Variants of an antibody Fv against a DUF4176 domain-containing protein

The target was a DUF4176 domain-containing protein from Clostridiaceae.

Target sequence: MELLPLGSIVILKGGFKKLMIIGRKIVQGENKEFYDYLGCLYPEGDIGEEYKFIFNNKDVDKIIFRGYEDEEDEAFKKAIDRIKDIDI

Starting Fv, numbered sequentially along each chain: VH: QVQLVQSGAEVKKPGASVKVSCKASGYSSPNDYDHWVRQAPGQGLEWMGYIVLKYGRKKYHQNFKDRVTMTRDTSISTAYMELSRLRSDDTAVYYCARSSFPKHAAGTADYWGQGTTVTVSS VL: DIVMSQSPSSLSASVGDRVTITCKSSQSLTRPGLTFILLAWYQQKPGKSPKLLIYWASNRASGVPDRFSGSGSGTDFTLTISSLQPEDFATYYCQQSVKGITFGQGTKLEIK

This is the structural model for those sequences.
Amino acid sequence: MELLPLGSIVILKGGFKKLMIIGRKIVQGENKEFYDYLGCLYPEGDIGEEYKFIFNNKDVDKIIFRGYEDEEDEAFKKAIDRIKDIDI
Amino acid sequence: QVQLVQSGAEVKKPGASVKVSCKASGYSSPNDYDHWVRQAPGQGLEWMGYIVLKYGRKKYHQNFKDRVTMTRDTSISTAYMELSRLRSDDTAVYYCARSSFPKHAAGTADYWGQGTTVTVSS
Amino acid sequence: DIVMSQSPSSLSASVGDRVTITCKSSQSLTRPGLTFILLAWYQQKPGKSPKLLIYWASNRASGVPDRFSGSGSGTDFTLTISSLQPEDFATYYCQQSVKGITFGQGTKLEIK
Repeated sequence: MELLPLGSIVILKGGFKKLMIIGRKIVQGENKEFYDYLGCLYPEGDIGEEYKFIFNNKDVDKIIFRGYEDEEDEAFKKAIDRIKDIDI
Repeated sequence: QVQLVQSGAEVKKPGASVKVSCKASGYSSPNDYDHWVRQAPGQGLEWMGYIVLKYGRKKYHQNFKDRVTMTRDTSISTAYMELSRLRSDDTAVYYCARSSFPKHAAGTADYWGQGTTVTVSS
Repeated sequence: DIVMSQSPSSLSASVGDRVTITCKSSQSLTRPGLTFILLAWYQQKPGKSPKLLIYWASNRASGVPDRFSGSGSGTDFTLTISSLQPEDFATYYCQQSVKGITFGQGTKLEIK
């Protein structure tokens, strides 16, 4: 599944609060696990670490708004795919 | 649905340490906050701290930060709380509790373990 | 720490009564930039773990009967039980999560 653009607004499975995607392909924890997204609360924005969340495409229930996409976004997604191939 | 199942009761002497486990069954998220809360006999609830997998973040209440260690073993879905240099006034029921993502962010505990009684006596 | 003071410390009531428990914080729980209030209420029966009743001051947790409601803002909060049932006799705690976590001292609700 293709990464959603930055600024996308989603609702996660089992949740009701909107999240805004503010980061993509986040490495977290001692195991250096990849997560598809970093999100913050909508409409509040980044109000601290306790209100920022990591999640994957499979966790998304609804896409309320699809963010801005252009050639720079496509280039970013291609670059991320190349990094995964080299590391594997 | 999540269930939190804690290790059994402990009897300790002053100066010893205790390590309580909390095993989660059901879905867990790296955004879930695992809290430890204790309750002395006839007393209210006292928050000790939390651990969350994302960012490797822990936060201990000031009253416990020199004596408490909280850890997680994700391979067996288990959180641990260790309290050292035990005193008689550490006698309490110790609860693990979870703020489960995405419905509840940090702070609100929607699931609780059954409690572990720790008795500290000479 | 933000001190959470509950009133009353205990009360006796009859089945069918309307019960109100108050909780006062030493600092405002209304944070600039948040659209919700970090105040929760828990119920604890003797020998049992606490159970979440209300979160964000006024939202009922899953499975909580409609007779439970929460209200308030700033420093003053209220838990109301509109028609007391036999299973509602318990101790009730408020809890803030604006700065760390602190609980009120509890309000014991007993049968009259």

All structures and binding effects described here, however plausible, were computed rather than measured.

The first mutant was heavy N31L, in CDR-H1. The asparagine lay against target F53 and hydrogen-bonded to the backbone of target I54. Under this change, interaction with the target was predicted to be strongly disfavoured, and the starting design remained the baseline. The leucine mutant could not be placed reliably on the target. Leucine is close to asparagine in size but has no side-chain amide, so losing the hydrogen bond was a likely cause.

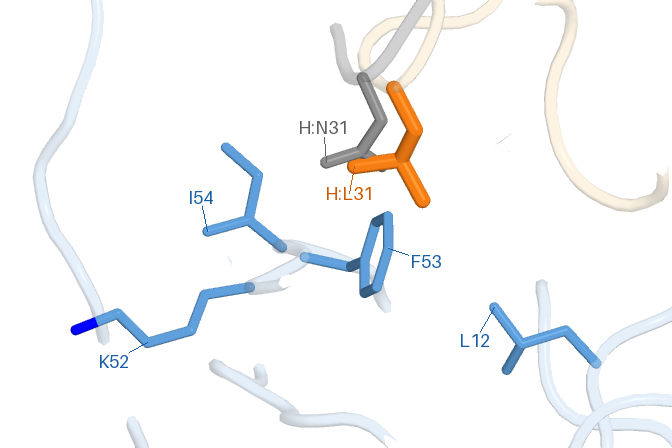
Heavy N31L beside target L12, K52, F53 and I54, with the old side chain gray, the new one orange and target residues blue. Here and below, any dashes link polar atoms that lie close in one sampled model; only those that persist from model to model count as bonds in the text.

Heavy Y55L replaced a CDR-H2 tyrosine that rested on target Q28. This mutant was predicted to bind more tightly than the baseline and took its place. Leucine kept the contact with target Q28 and added target I54, while heavy Y33 engaged target E49 and E50. A nonpolar side chain may have suited the target isoleucine better, although contacts also came and went elsewhere.

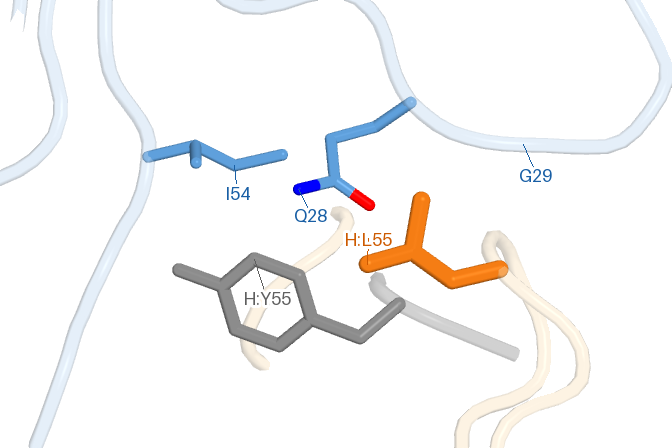
Heavy Y55L with target Q28, G29 and I54, the old binder superimposed on the new pose.

Heavy Y33F + heavy R57Q altered two residues facing target glutamates. The tyrosine touched target E50 and hydrogen-bonded to the backbone of target E49, with which the arginine formed a salt bridge. The mutant's predicted affinity was roughly maintained, and the baseline stood. Phenylalanine kept only the contact with target E50, and glutamine found no lasting partner. The lost polar interactions perhaps contributed little, as often happens when water competes for the same groups.

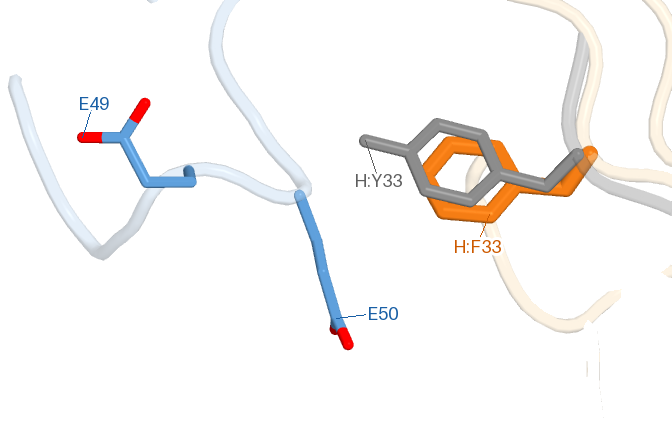
Heavy Y33F with target E49 and E50.

Heavy G56D put an acid in place of a CDR-H2 glycine that had no stable contact with the target. With this change, the modelled interaction was favoured, and the mutant became the baseline. The aspartate made no stable contact either, but heavy K54 gained hydrogen bonds to the backbone of target E49 and K52, while heavy Y33 and Y50 lost bonds of their own. Any benefit was probably indirect, through the shape of the loop.

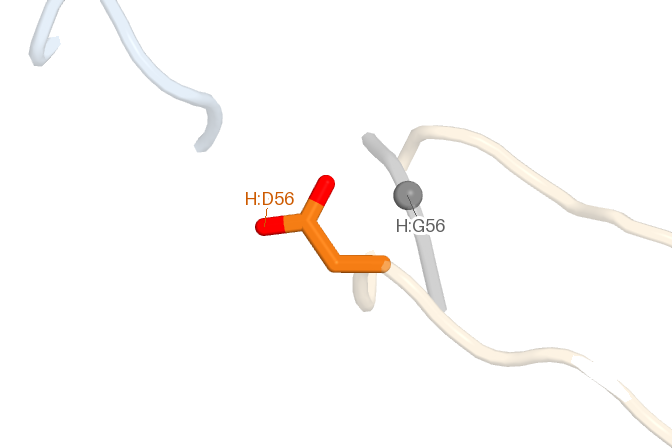
Heavy G56D, with no target residue near enough to draw.

Heavy L53P changed another residue in that loop with no lasting target partner. The mutant was expected to bind about as tightly as the baseline and was not kept. Proline also stayed clear of the target, while heavy K54 traded its hydrogen bonds for a salt bridge to target E33. Such exchanges among neighbours may have cancelled out.

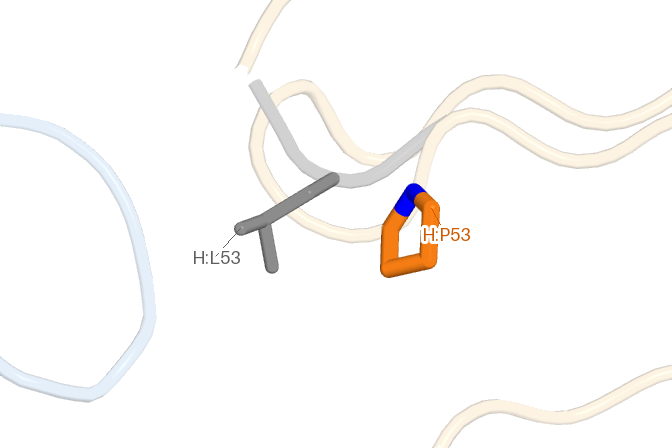
Heavy L53P, with no target residue within drawing range.

Heavy P102S replaced the CDR-H3 proline that nestled against target L12, G14 and G15. Computed affinity decreased sharply, so the proline stayed. Serine touched target F53 instead, heavy F101 lost target L12, and light Y55 lost target F16. The rigid ring probably both fitted the target's glycine-rich loop and held its neighbours in place, which a flexible, polar serine would do poorly.

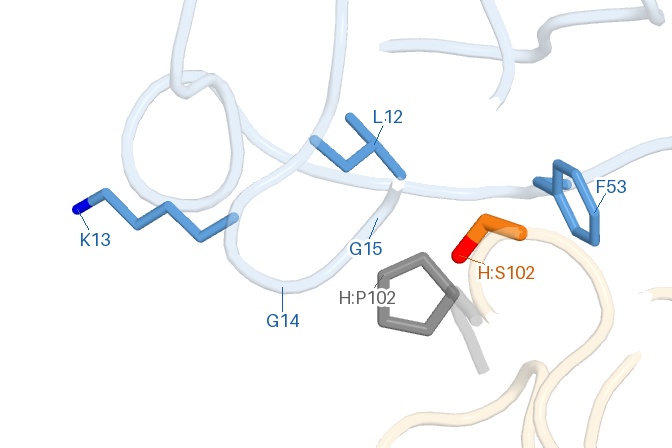
Heavy P102S with target L12, K13, G14, G15 and F53.

Heavy K54F + light T35R involved both chains. The lysine hydrogen-bonded to the backbone of target E49 and K52; the threonine sat against target P43 and E44 and hydrogen-bonded to target K17 and E44. Under this pair, the predicted interaction was essentially unaffected, and neither change was kept. Phenylalanine spread across target Q28, L38, F53 and I54. Arginine preserved the threonine's packing and backbone bond but lost its side-chain bonds and brought positive charge near target K17. A gain at one site may have offset a loss at the other.

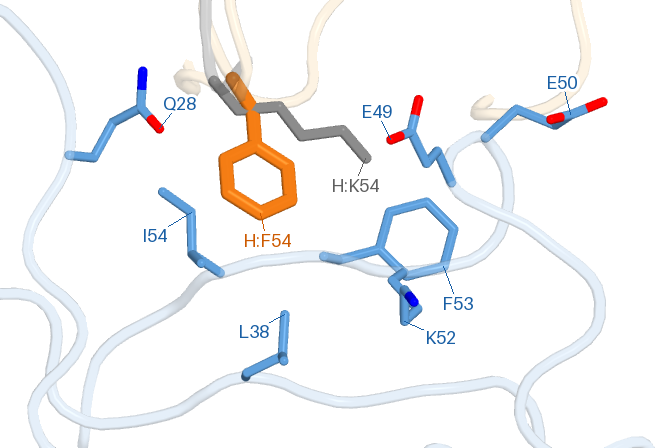
Heavy K54F with target Q28, L38, E49, E50, K52, F53 and I54.

Heavy P102L returned to the proline lying on target L12, G14 and G15. This mutant was predicted to bind far less tightly than the baseline and was set aside. Leucine reached only target L12, which heavy F101 again lost. Together with the serine result, this suggested that the site depended on proline's shape and rigidity more than on hydrophobicity.

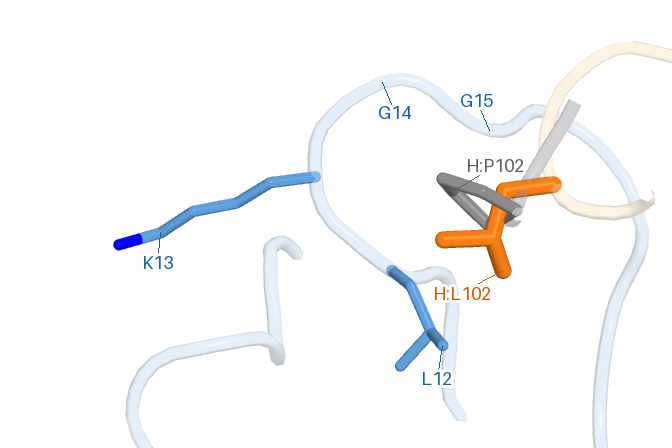
Heavy P102L with target L12, K13, G14 and G15.

Light L38F enlarged a CDR-L1 leucine that only grazed target Y51. The mutant's modelled affinity decreased, leaving the baseline unchanged. Phenylalanine made fuller contact with target Y51, but light T35 no longer packed against target E44. The larger ring may have disturbed a more valuable part of its own loop.

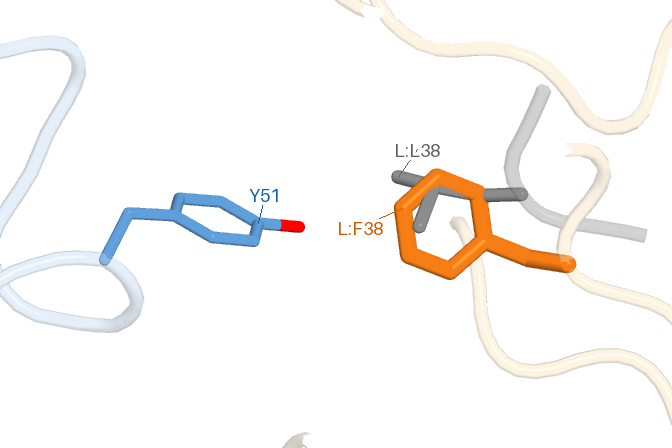
Light L38F with target Y51.

Heavy K103Y + light N59K changed a lysine that brushed target G14 and an asparagine that brushed target F16. With both changes, the computed interaction was strongly disfavoured, and the pair was dropped. Tyrosine made no stable contact, the new lysine still only skimmed target F16, and heavy P102 came away from target G14 and G15. Dislodging that proline was a plausible cause, though neither change was tested alone.

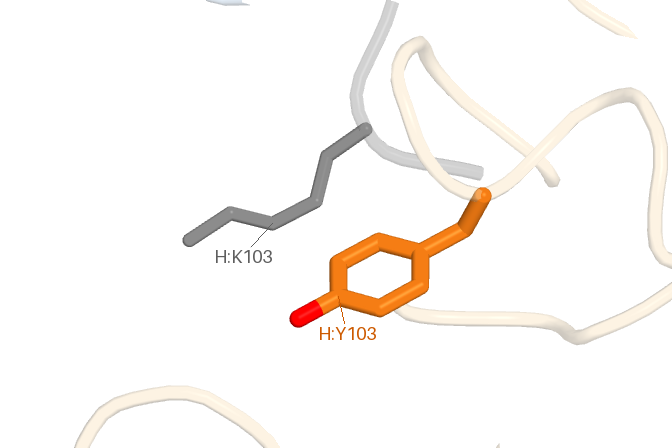
Heavy K103Y, with the old binder superimposed on the new pose and no target residue near enough to draw.

Light G33D replaced a CDR-L1 glycine in marginal contact with target E44 and I47. The mutant was predicted to bind more tightly and became the new baseline. Aspartate settled against target I47, with no contacts altered elsewhere. Since it formed no salt bridge, the gain may have come from added packing or a less flexible loop.

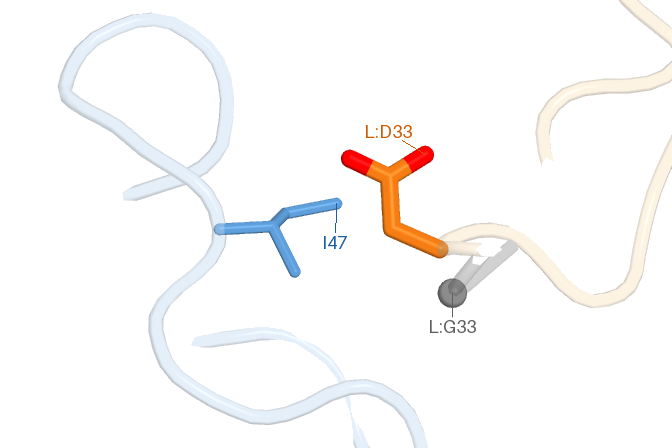
Light G33D with target I47.

Heavy L55R + light D33I replaced the leucine, by then resting on target E49, and the aspartate beside target I47. Predicted affinity decreased, and the baseline was retained. Arginine touched target Q28 and I54, formed a salt bridge with target E49 and bonded to the backbone of target K52, while isoleucine still met target I47. These richer contacts did not explain the decline.

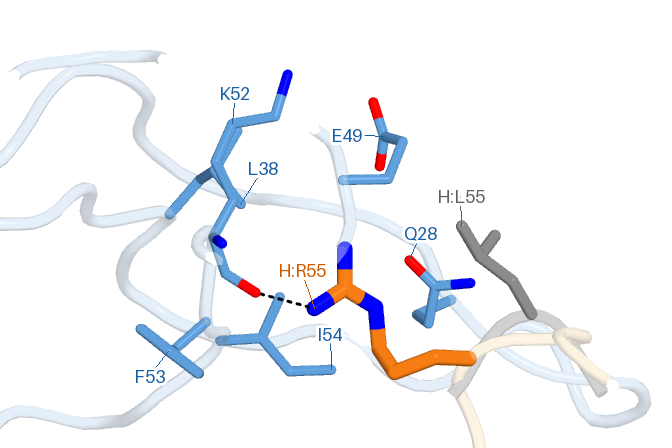
Heavy L55R with target Q28, L38, E49, K52, F53 and I54.

Heavy K54Q + light W56K changed the lysine bonded to the backbone of target K52 and a CDR-L2 tryptophan lying against target F16 and K17. Under these changes, interaction was expected to be disfavoured, and neither was carried forward. Glutamine hydrogen-bonded to target N31, the new lysine had no steady partner, and light Y55 also lost target F16. Stripping the aromatic cover from that phenylalanine was a likely cost, although the heavy change could have contributed.

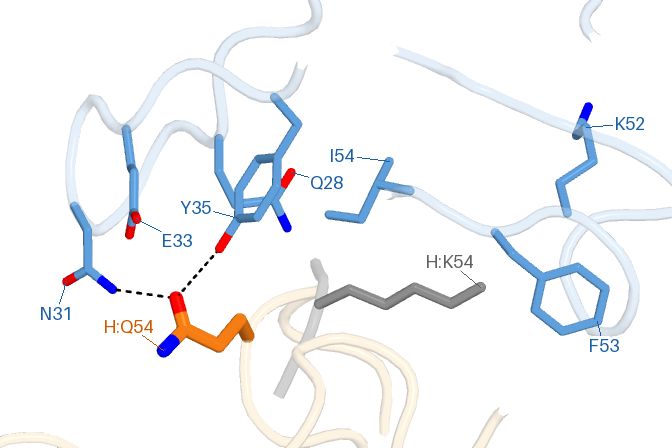
Heavy K54Q with target Q28, N31, E33, Y35, K52, F53 and I54.

Heavy K54A + heavy L55F altered adjacent residues, the lysine bonded to the backbone of target K52 and the leucine touching target E49. This mutant was computed to bind more tightly than the baseline and replaced it. Both new side chains met target I54, and the phenylalanine also reached target L38 and bonded through its backbone to target Q28. The small residue may have left room for the ring to cover this hydrophobic patch, but the credit belonged to the pair.

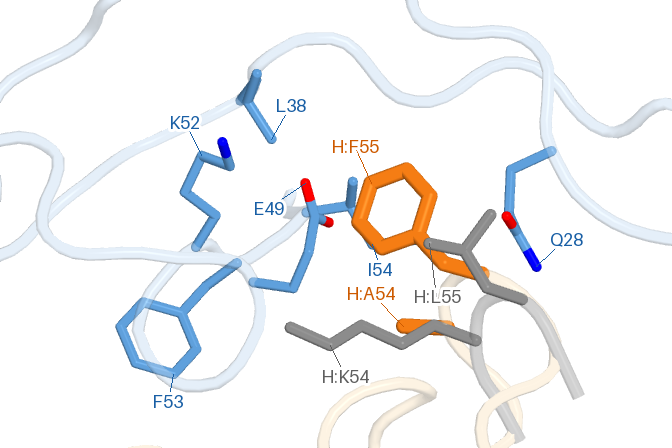
Heavy K54A + heavy L55F with target Q28, L38, E49, K52, F53 and I54.

Heavy K103R exchanged the CDR-H3 lysine, now against target F16, for another basic residue. Modelled affinity was roughly maintained, and the lysine stayed. Arginine preserved that contact and added a hydrogen bond to the backbone of target G14, which perhaps did little more than replace a bond to water.

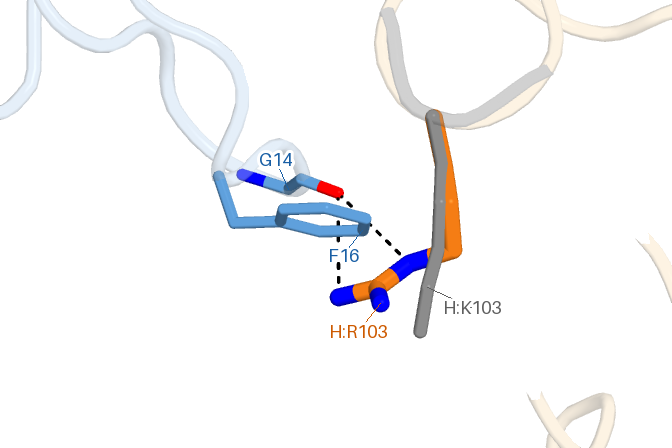
Heavy K103R with target G14 and F16.

Light N59H replaced the asparagine at the fringe of target F16. With this change, the predicted interaction was largely unaffected, and the baseline held. Histidine lay more fully against target F16, but heavy K103 lost its contact there, so one interaction seemed to substitute for another.

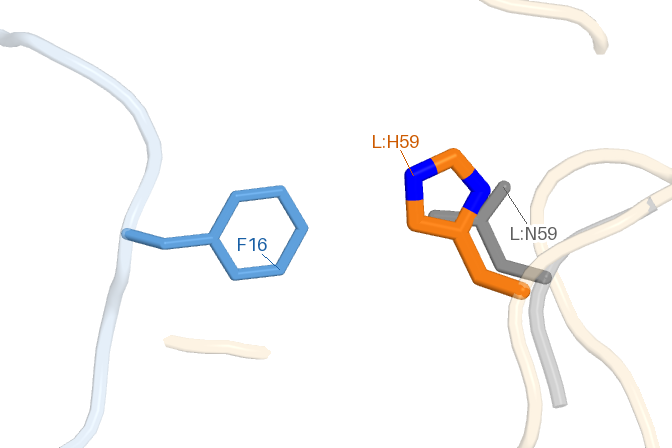
Light N59H with target F16.

The best design overall carried heavy K54A + heavy Y55F + heavy G56D + light G33D relative to the start, and was predicted to bind far better than the starting Fv.

Its sequence was: VH: QVQLVQSGAEVKKPGASVKVSCKASGYSSPNDYDHWVRQAPGQGLEWMGYIVLAFDRKKYHQNFKDRVTMTRDTSISTAYMELSRLRSDDTAVYYCARSSFPKHAAGTADYWGQGTTVTVSS VL: DIVMSQSPSSLSASVGDRVTITCKSSQSLTRPDLTFILLAWYQQKPGKSPKLLIYWASNRASGVPDRFSGSGSGTDFTLTISSLQPEDFATYYCQQSVKGITFGQGTKLEIK

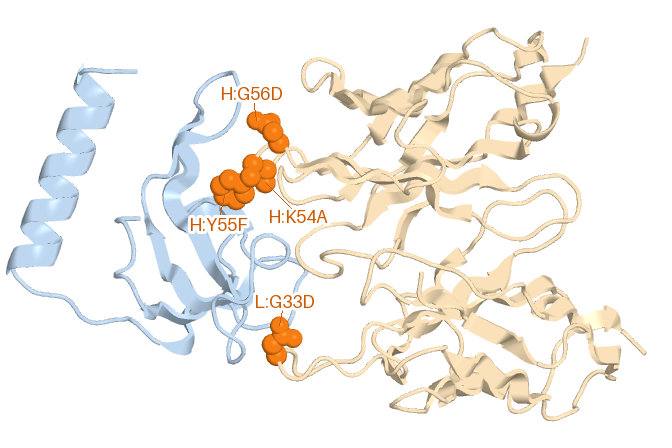
The whole final complex, with the target pale blue, the binder pale orange and side chains that differ from the start as orange spheres.

Against this target, the predictions favoured asparagine at heavy 31, bonding to the backbone of target I54, and proline at heavy 102, fitted against target L12, G14 and G15, with heavy F101 covering target L12 and F53. They also favoured a small residue at heavy 54 paired with a nonpolar ring at heavy 55 over target L38 and I54, and aspartate at heavy 56 despite its lack of direct contact. In the light chain, the preferred design had aspartate at position 33 beside target I47, a hydrogen-bonding threonine at 35 beside target K17 and E44, and aromatic residues at 55 and 56 around target F16.

The predictions argued against replacing heavy N31 or P102 and against enlarging light L38 to a ring. Less certainly, because the changes came in pairs, they argued against tyrosine at heavy 103, isoleucine at light 33 and positive charge at heavy 55, light 56 or light 59. Extra salt bridges and hydrogen bonds were no guarantee of tighter predicted binding.